The nanobody covers a mixed surface on its target, a nucleotidyltransferase domain-containing protein from Enterobacteriaceae. The site takes in strands bearing serines and aromatic rings, a largely hydrophobic helical patch, and a loop with a phenylalanine next to several aspartates. All structures here are models, so every effect on binding is a prediction, not a measurement.

Target sequence: MKALVIFGSTARNERSFDSDIDMLGVYDKEKILSVSKESVSLFLYPETTLREKMVSGDLFALHLVKESIPIYGSDIIKDIYGSFKYKESYIV

Starting nanobody: QLQLVESGGGLVQAGGSMRLSCAASGTISSYLVGWHRQAPGKQRELVAKILDLAPIYDDSVKGRFTISRDNTKNTVYLQMNSLKVEDTAVYYCAARDIGGGGQIYWGQGTQVTVSS

Computed backbone of the complex, before any changes:
Amino acid sequence: MKALVIFGSTARNERSFDSDIDMLGVYDKEKILSVSKESVSLFLYPETTLREKMVSGDLFALHLVKESIPIYGSDIIKDIYGSFKYKESYIV
Amino acid sequence: QLQLVESGGGLVQAGGSMRLSCAASGTISSYLVGWHRQAPGKQRELVAKILDLAPIYDDSVKGRFTISRDNTKNTVYLQMNSLKVEDTAVYYCAARDIGGGGQIYWGQGTQVTVSS
Repeated sequence: MKALVIFGSTARNERSFDSDIDMLGVYDKEKILSVSKESVSLFLYPETTLREKMVSGDLFALHLVKESIPIYGSDIIKDIYGSFKYKESYIV
Repeated sequence: QLQLVESGGGLVQAGGSMRLSCAASGTISSYLVGWHRQAPGKQRELVAKILDLAPIYDDSVKGRFTISRDNTKNTVYLQMNSLKVEDTAVYYCAARDIGGGGQIYWGQGTQVTVSS
């Protein structure tokens, strides 16, 4: 695992989706994987998949760029996020 | 304002199967989407959630339930197999924009009743 970030909001409201802390890990395998334990949901993304989302201006990628908190591998995260390109429109 | 509408609930015998659908009024491809359930007198609990292609299941449903999504139809599915009486609940579809101030949207729920 090359990098780790926290994303999404923590439960500040009893009507939250769930109480888990959402984390995203960058790794060098081929598929998106998920691991859940106790109060943590970890989504493992291939670096290539994340870079594709950044270049395409994916809305999830935009939220990662603006709001995620790097815990580990911040240099790699900075490089990946730096490739982000806005779409023409995000309203469908 | 995203709207979510569940369908597919009803009465089924234990050991049976049922598929729930959740139609969204707009694009949900970048949302964390999932299913929760609430049995009478109990708290609402997570059943399954999915981000992109990565599902997470509650331990009580692993191997029996499958969450999936079709982004071209803005629809989320829950395939429920090997149903047990304890699966009886109102099932709610939920979607969250993953931004820090992201809104959480809930459907109205669909009743699933599993008879022995």

Numbering runs sequentially along each chain and follows no antibody scheme. At the start, CDR2 lies across the strands around target F43, CDR1 and CDR3 reach the helical patch around target F60, and several binder residues gather around target F17. Every mutation is in the binder, and each mutant is built on the working design, meaning the best one so far.

The first mutant combines A94F, R96Y and I98W in CDR3. A94 and R96 both touch target F17, R96 also forms a salt bridge with target D22, and I98 rests against target F7, F60 and H63. Predicted affinity is about the same, so the starting design stays. F94 and Y96 still meet target F17, now joined by binder W106, and Y96 trades the salt bridge for hydrogen bonds to target R12 and the S9 backbone. W98 adds target G8, L64 and a backbone hydrogen bond to R12. Gains and losses may cancel.

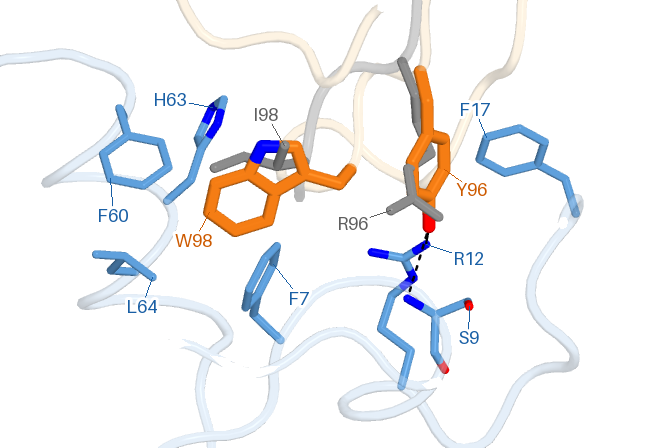
I98W and R96Y near target F7, R12, F17, F60 and H63, with old side chains in gray, new ones in orange and target residues in blue. Dashes in these pictures mark polar contacts in a single prediction; the text counts only contacts that most of the models share.

L32I changes the branching of a CDR1 leucine that leans on target F17. It leaves predicted affinity essentially unchanged and is not kept. The isoleucine touches target F7 instead, apparently an even exchange of aromatic partners.

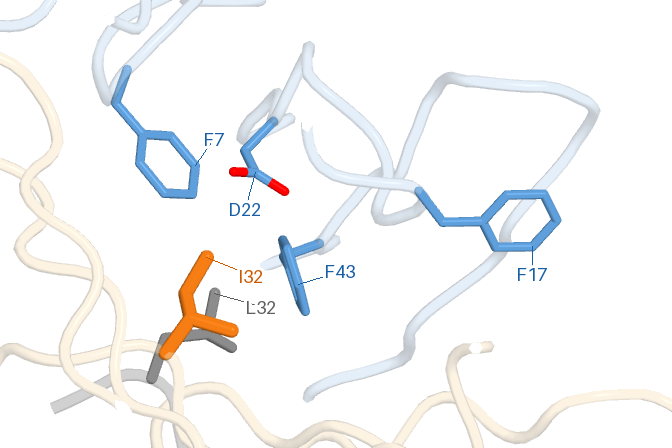
L32I among target F7, F17, D22 and F43.

Y31F removes the hydroxyl from a CDR1 tyrosine that has no consistent target contact. Predicted affinity holds level, and the tyrosine stays. The phenylalanine finds no partner either, and although binder K49 loses its salt bridge to target D20, that carries no evident cost.

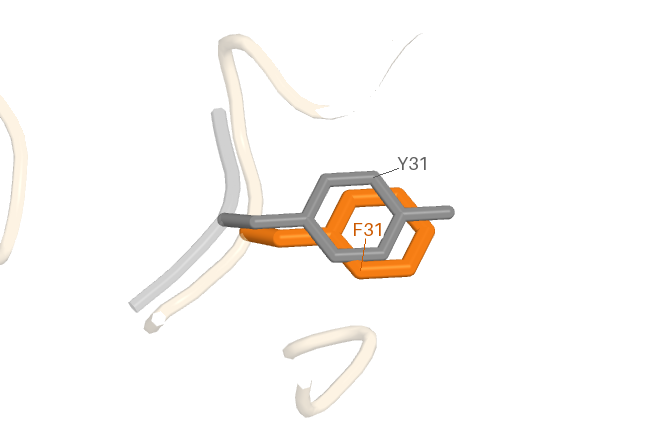
Y31F, with no target residue close enough to be drawn.

Next come L32V, D97S and G100S together. L32 contacts target F17, while in CDR3, D97 only grazes target H63 and G100 brushes target R12 and E67. There is no real change in predicted affinity, so none is carried forward. V32 hardly reaches target F17, and S97 remains marginal. The S100 backbone hydrogen-bonds to target E67 and binder R96 pairs with target D18, which may offset the looser packing.

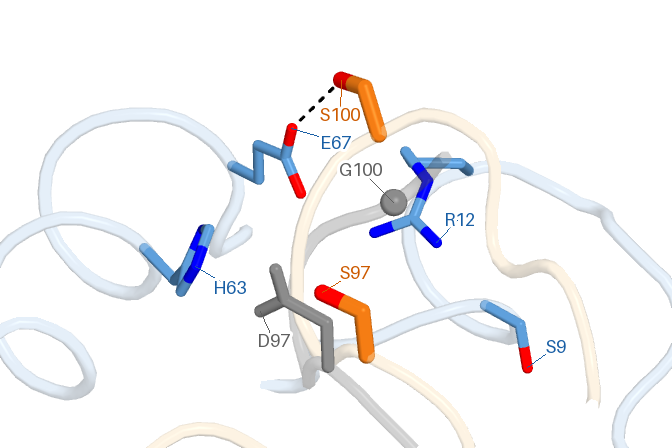
G100S and D97S near target S9, R12, H63 and E67.

K49Y replaces a CDR2 lysine that forms salt bridges with target D18, D20 and D22, hydrogen-bonds to target S41 and lies along target F17. Predicted affinity is lower, and the lysine is retained. The mutant cannot be placed reliably on the target, so its contacts are unknown. A neutral ring is presumably a poor substitute for a positive charge among aspartates.

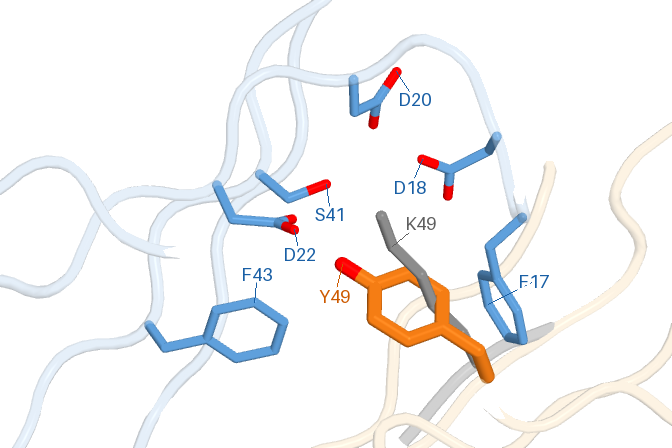
K49Y laid onto the working design's pose, near target F17, D18, D20, D22 and S41.

L51S puts a small polar residue in place of a CDR2 leucine nestled among target F7, F43 and F60. The result is a much lower predicted affinity, and the mutation is dropped. No dependable binding pose emerges, but serine probably leaves a gap between those rings and brings a hydroxyl into nonpolar surroundings.

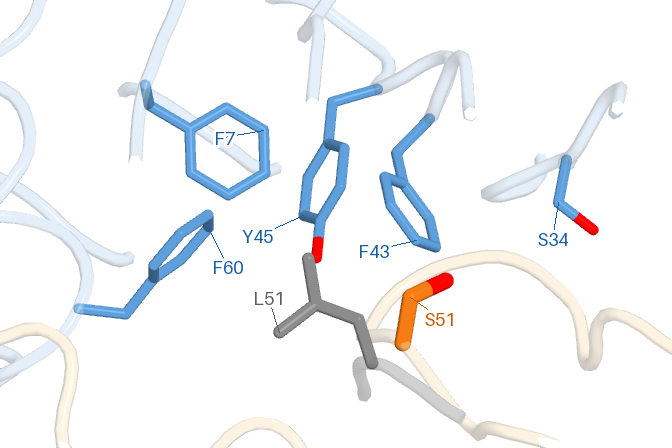
L51S laid onto the working design's pose, among target F7, F43, Y45 and F60.

K49H returns to the lysine that pairs with target D18, D20 and D22. Predicted affinity is much lower, so K49 stays. The pose is again too uncertain to read. Histidine is shorter than lysine and mostly uncharged at neutral pH, so this result and the tyrosine's both suggest that the acidic cluster needs a charge on a long, flexible arm.

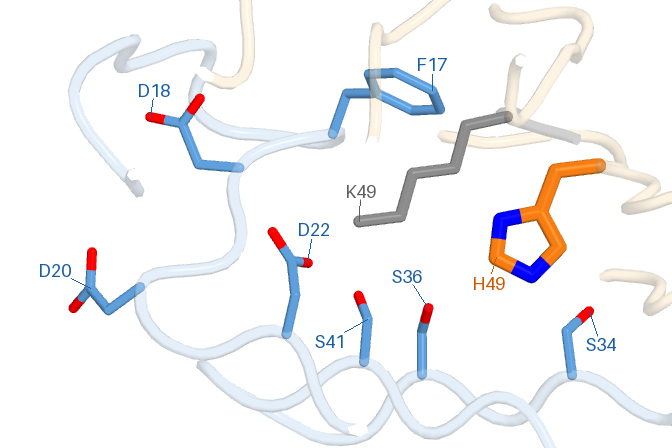
K49H near target F17, D18, D20, D22 and S41.

L53E changes a CDR2 leucine that makes no lasting contact with the target. Predicted affinity is higher, and this mutant becomes the working design. E53 lies against target I32 but gains no salt bridge. The added packing may help, as may having a polar residue at the rim of the interface, though the contacts explain the gain only partly.

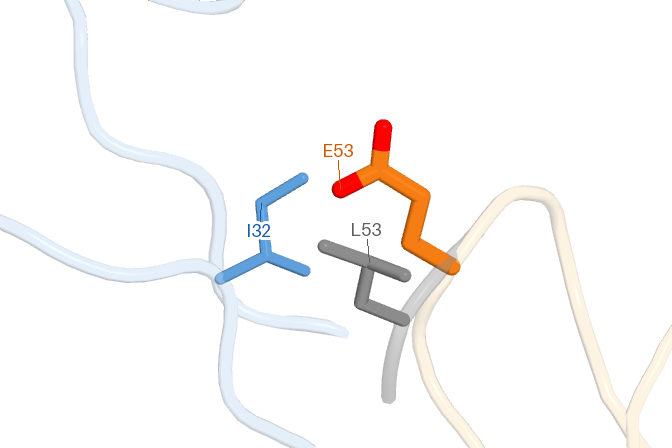
L53E beside target I32.

On that background, I56K, R96S and G99F arrive together. I56 covers target S34, S36, S41 and F43, R96 engages target F17 and D22, and G99 skims target H63 and E67. The combination has lower predicted affinity and is set aside. K56 bonds to target D20 and S36 but leaves S34 and F43, and S96 lacks the salt bridge to target D22. F99 spreads over the helical patch, while binder I98 loses target F60 and H63, and binder D52 comes near the like-charged target D58. Any of these losses or the repulsion could outweigh the new contacts.

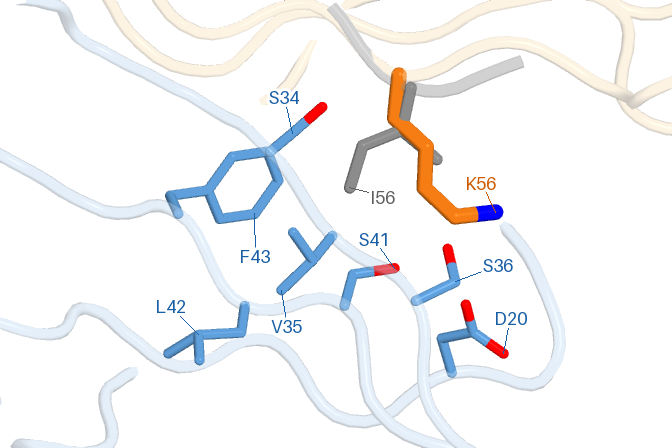
I56K near target D20, S34, S36, S41 and F43.

I98G strips the side chain from a CDR3 residue that touches target F7, F60 and H63 and shares a backbone hydrogen bond with target G8. Predicted affinity comes out higher, so G98 joins E53 in the working design. The glycine itself scarcely meets the target. Elsewhere, binder S30 gains a hydrogen bond to target D58, binder K49 settles against target D18, and the binder G100 backbone bonds to target R12, although binder I104 leaves target S16. Removing a stiff, beta-branched residue may let the loop and its neighbors seat better.

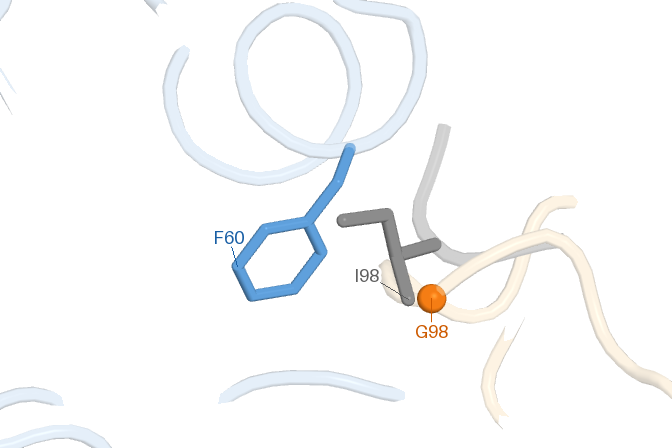
I98G near target F60, with the previous binder laid onto the new pose.

I56L alters the isoleucine lying over target S34, S36, S41 and F43. With predicted affinity about the same, the working design is unchanged. Leucine keeps those partners and adds target V35, while binder K49 loses its packing against target D18 and binder A54 leaves target S34. The strand surface seems to accept either aliphatic shape.

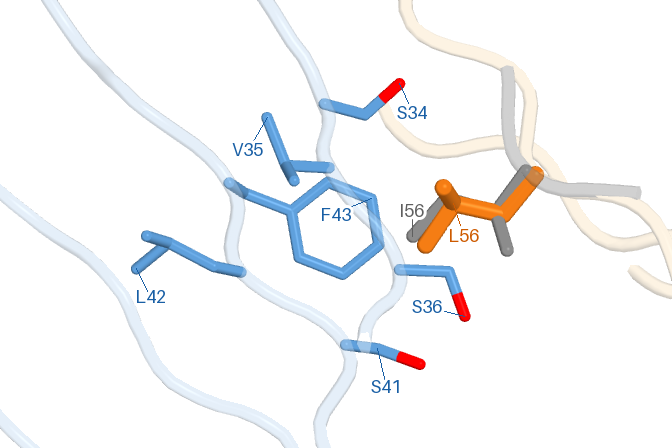
I56L over target S34, V35, S36, S41 and F43.

I104V trims a methyl group from a CDR3 residue in contact with target F17. This makes little difference to predicted affinity, and I104 stays. Valine still reaches the ring, so the extra carbon looks dispensable. Binder K49 again loses its packing against target D18 without apparent penalty.

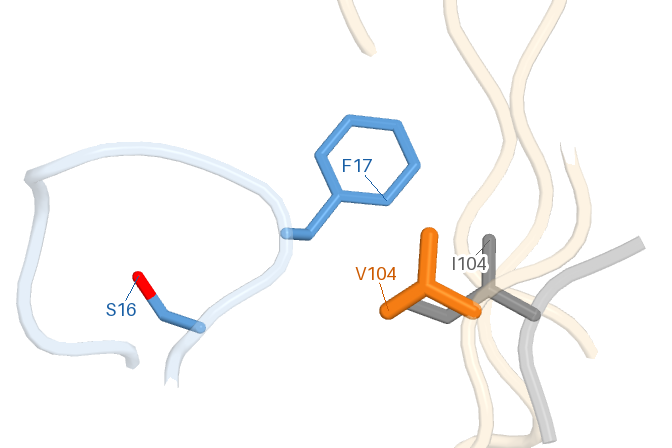
I104V beside target S16 and F17.

G98L restores a side chain where glycine only brushes target F7 and F60. Predicted affinity is comparable, and the glycine remains. L98 contacts target F60 and H63 and makes backbone hydrogen bonds to target R12 and H63, but binder R96 now sits near the positive target R12, which may cancel the benefit. Since leucine is tolerated, the earlier gain probably owes more to removing isoleucine than to being small.

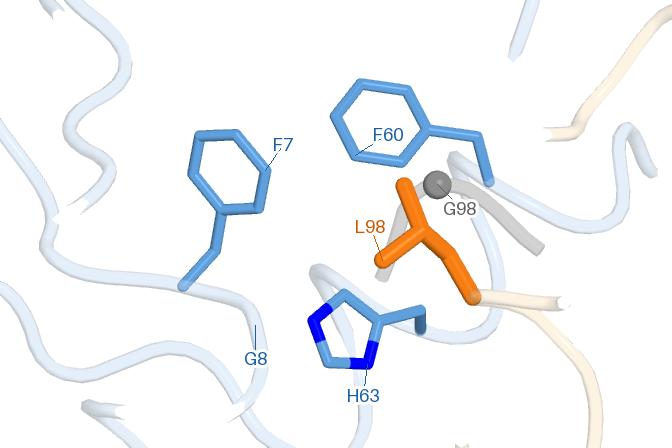
G98L near target F7, G8, F60 and H63.

L32Y puts an aromatic ring where the CDR1 leucine meets target F17. Predicted affinity is far lower, and the mutant is discarded. The binder shifts, leaving Y32 with only a glancing contact to target D18. Binder Y31 moves onto target F7, F60 and H63, but binder S30 loses target D58 and L59, and framework H36 loses its hydrogen bond to the target F17 backbone. Isoleucine and valine are tolerated here, so tyrosine is likely too bulky.

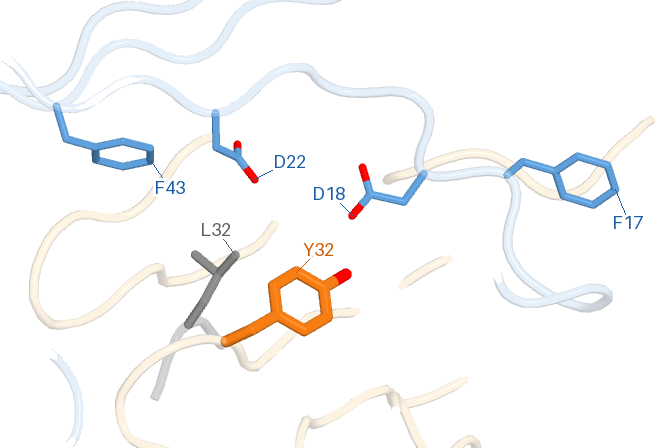
L32Y among target F17, D18, D22 and F43.

Another mutant combines I56L, D97L and G100R. Beforehand, I56 sits on target S34, S36, S41 and F43, D97 touches target H63, and the G100 backbone bonds to target R12. Predicted affinity is higher, and all three enter the working design. L56 adds target V35, and L97 lies against target L59 as well as H63. R100 rests on target I69, and the backbones of binder R100 and G101 hydrogen-bond to target E67. Because I56L alone is neutral, the CDR3 pair is the likelier source of the gain, perhaps through a better nonpolar fit and a newly anchored loop, but their shares cannot be separated.

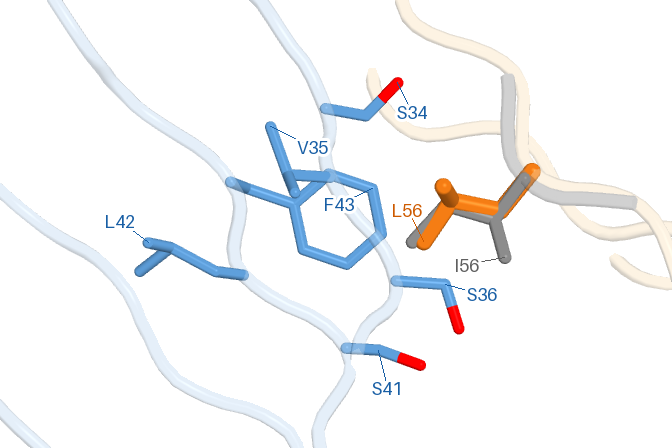
I56L against target S34, V35, S36, S41 and F43.

L56A shortens the leucine that now spans target S34, V35, S36, S41 and F43. This lowers predicted affinity, so leucine stays. Alanine barely reaches the serines, and the effects spread: binder L32 loses target F17, binder H36 loses its bond to that residue's backbone, and framework L46 leaves target D18. Bulk at position 56 may help hold the neighboring interface in place.

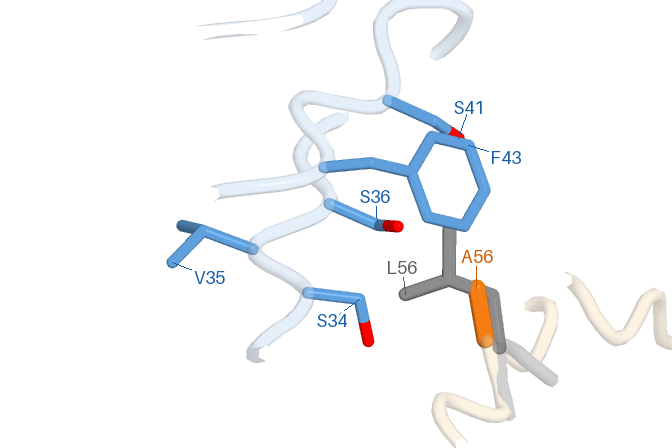
L56A over target S34, V35, S36, S41 and F43.

L51F enlarges the leucine that, in the working design, sits among target F43, Y45 and F60. Predicted affinity is much lower, and the mutation is rejected. Phenylalanine touches the same residues, so the contacts do not explain the drop. Taken with L51S, it suggests a pocket that is particular about size and shape as well as hydrophobicity.

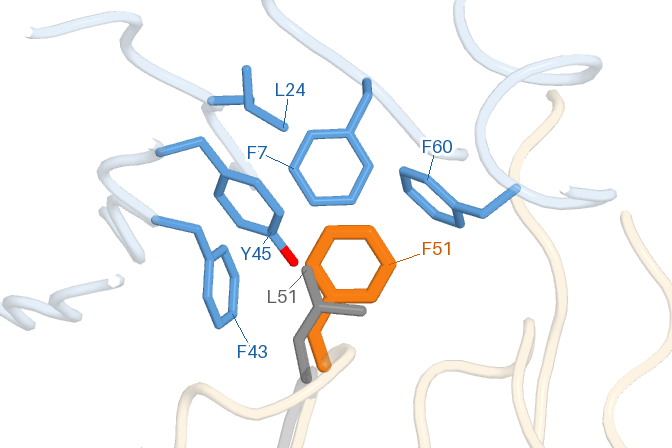
L51F among target F7, L24, F43, Y45 and F60.

Y31F, G34R and P55N are made together. In CDR1, Y31 lightly touches target L59 and G34 grazes target F17, while the backbone of CDR2 P55 bonds to target S34. Predicted affinity is lower for the trio, which is not kept. F31 just reaches target V92, N55 preserves the backbone bond, and R34 forms a salt bridge with target D22. Binder R96 and R100 gain bonds to the target backbone at G8 and T10, but the L32 and L46 packing and the H36 hydrogen bond that the binder makes at target F17 and D18 disappear. Crowding by the arginine is plausible, though it is never tested alone.

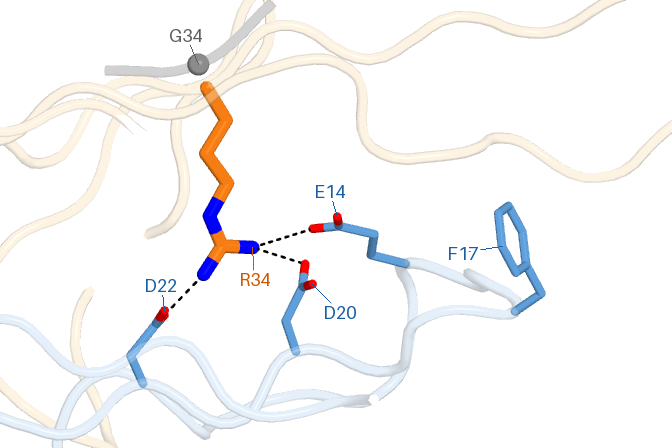
G34R near target E14, F17, D20 and D22.

S30W, A54F and R100N change one position in each CDR. S30 bonds to target D58 and touches L59, A54 lies against target I32 and L33, and R100 engages target E67 and I69. Predicted affinity is far lower, and the working design stands. W30 reaches target K87 and Y90 but gives up the hydrogen bond, F54 keeps only target I32, and N100 adds target F7 and G8. Binder L32 moves from target F17 to F7 and F43, and the binder's H36 hydrogen bond and L46 contact are lost again. The large rings may push the binder out of register, but no single mutation can be blamed.

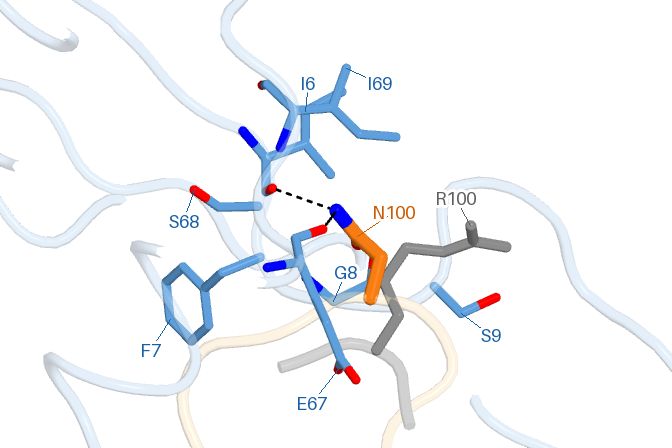
R100N near target F7, G8, E67 and I69.

The best design overall carries L53E, I56L, D97L, I98G and G100R. Its predicted affinity is much higher than that of the starting nanobody, and its interface is modeled with confidence.

Final sequence: QLQLVESGGGLVQAGGSMRLSCAASGTISSYLVGWHRQAPGKQRELVAKILDEAPLYDDSVKGRFTISRDNTKNTVYLQMNSLKVEDTAVYYCAARLGGRGGQIYWGQGTQVTVSS

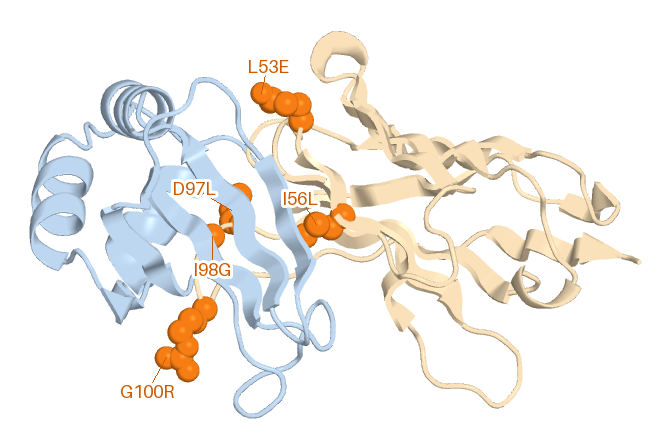
The final complex, with the target in pale blue, the binder in pale orange and side chains that differ from the start as orange spheres.

For this target, the predictions favor a binder anchored by CDR2. That means lysine at 49 facing target D18 and D22, leucine at 51 in the pocket formed by target F43, Y45 and F60, and leucine or isoleucine at 56 across the strands. Binder D52, never varied, bonds to target Y45 and K53, and glutamate is preferred to leucine at 53. Target F17 should stay enclosed by a modest aliphatic residue at binder position 32, together with binder H36, A94, R96 and isoleucine or valine at 104. In CDR3, the models favor glycine or leucine at 98, and L97 with R100 reaching toward target L59, H63, E67 and I69.

The predictions argue against tyrosine or histidine at 49, serine or phenylalanine at 51, alanine at 56 and a large ring at 32. Be wary of any mutation that gains new contacts while loosening the hold on target F17, since every mutant that loses the hydrogen bond from binder H36 to that backbone has lower predicted affinity.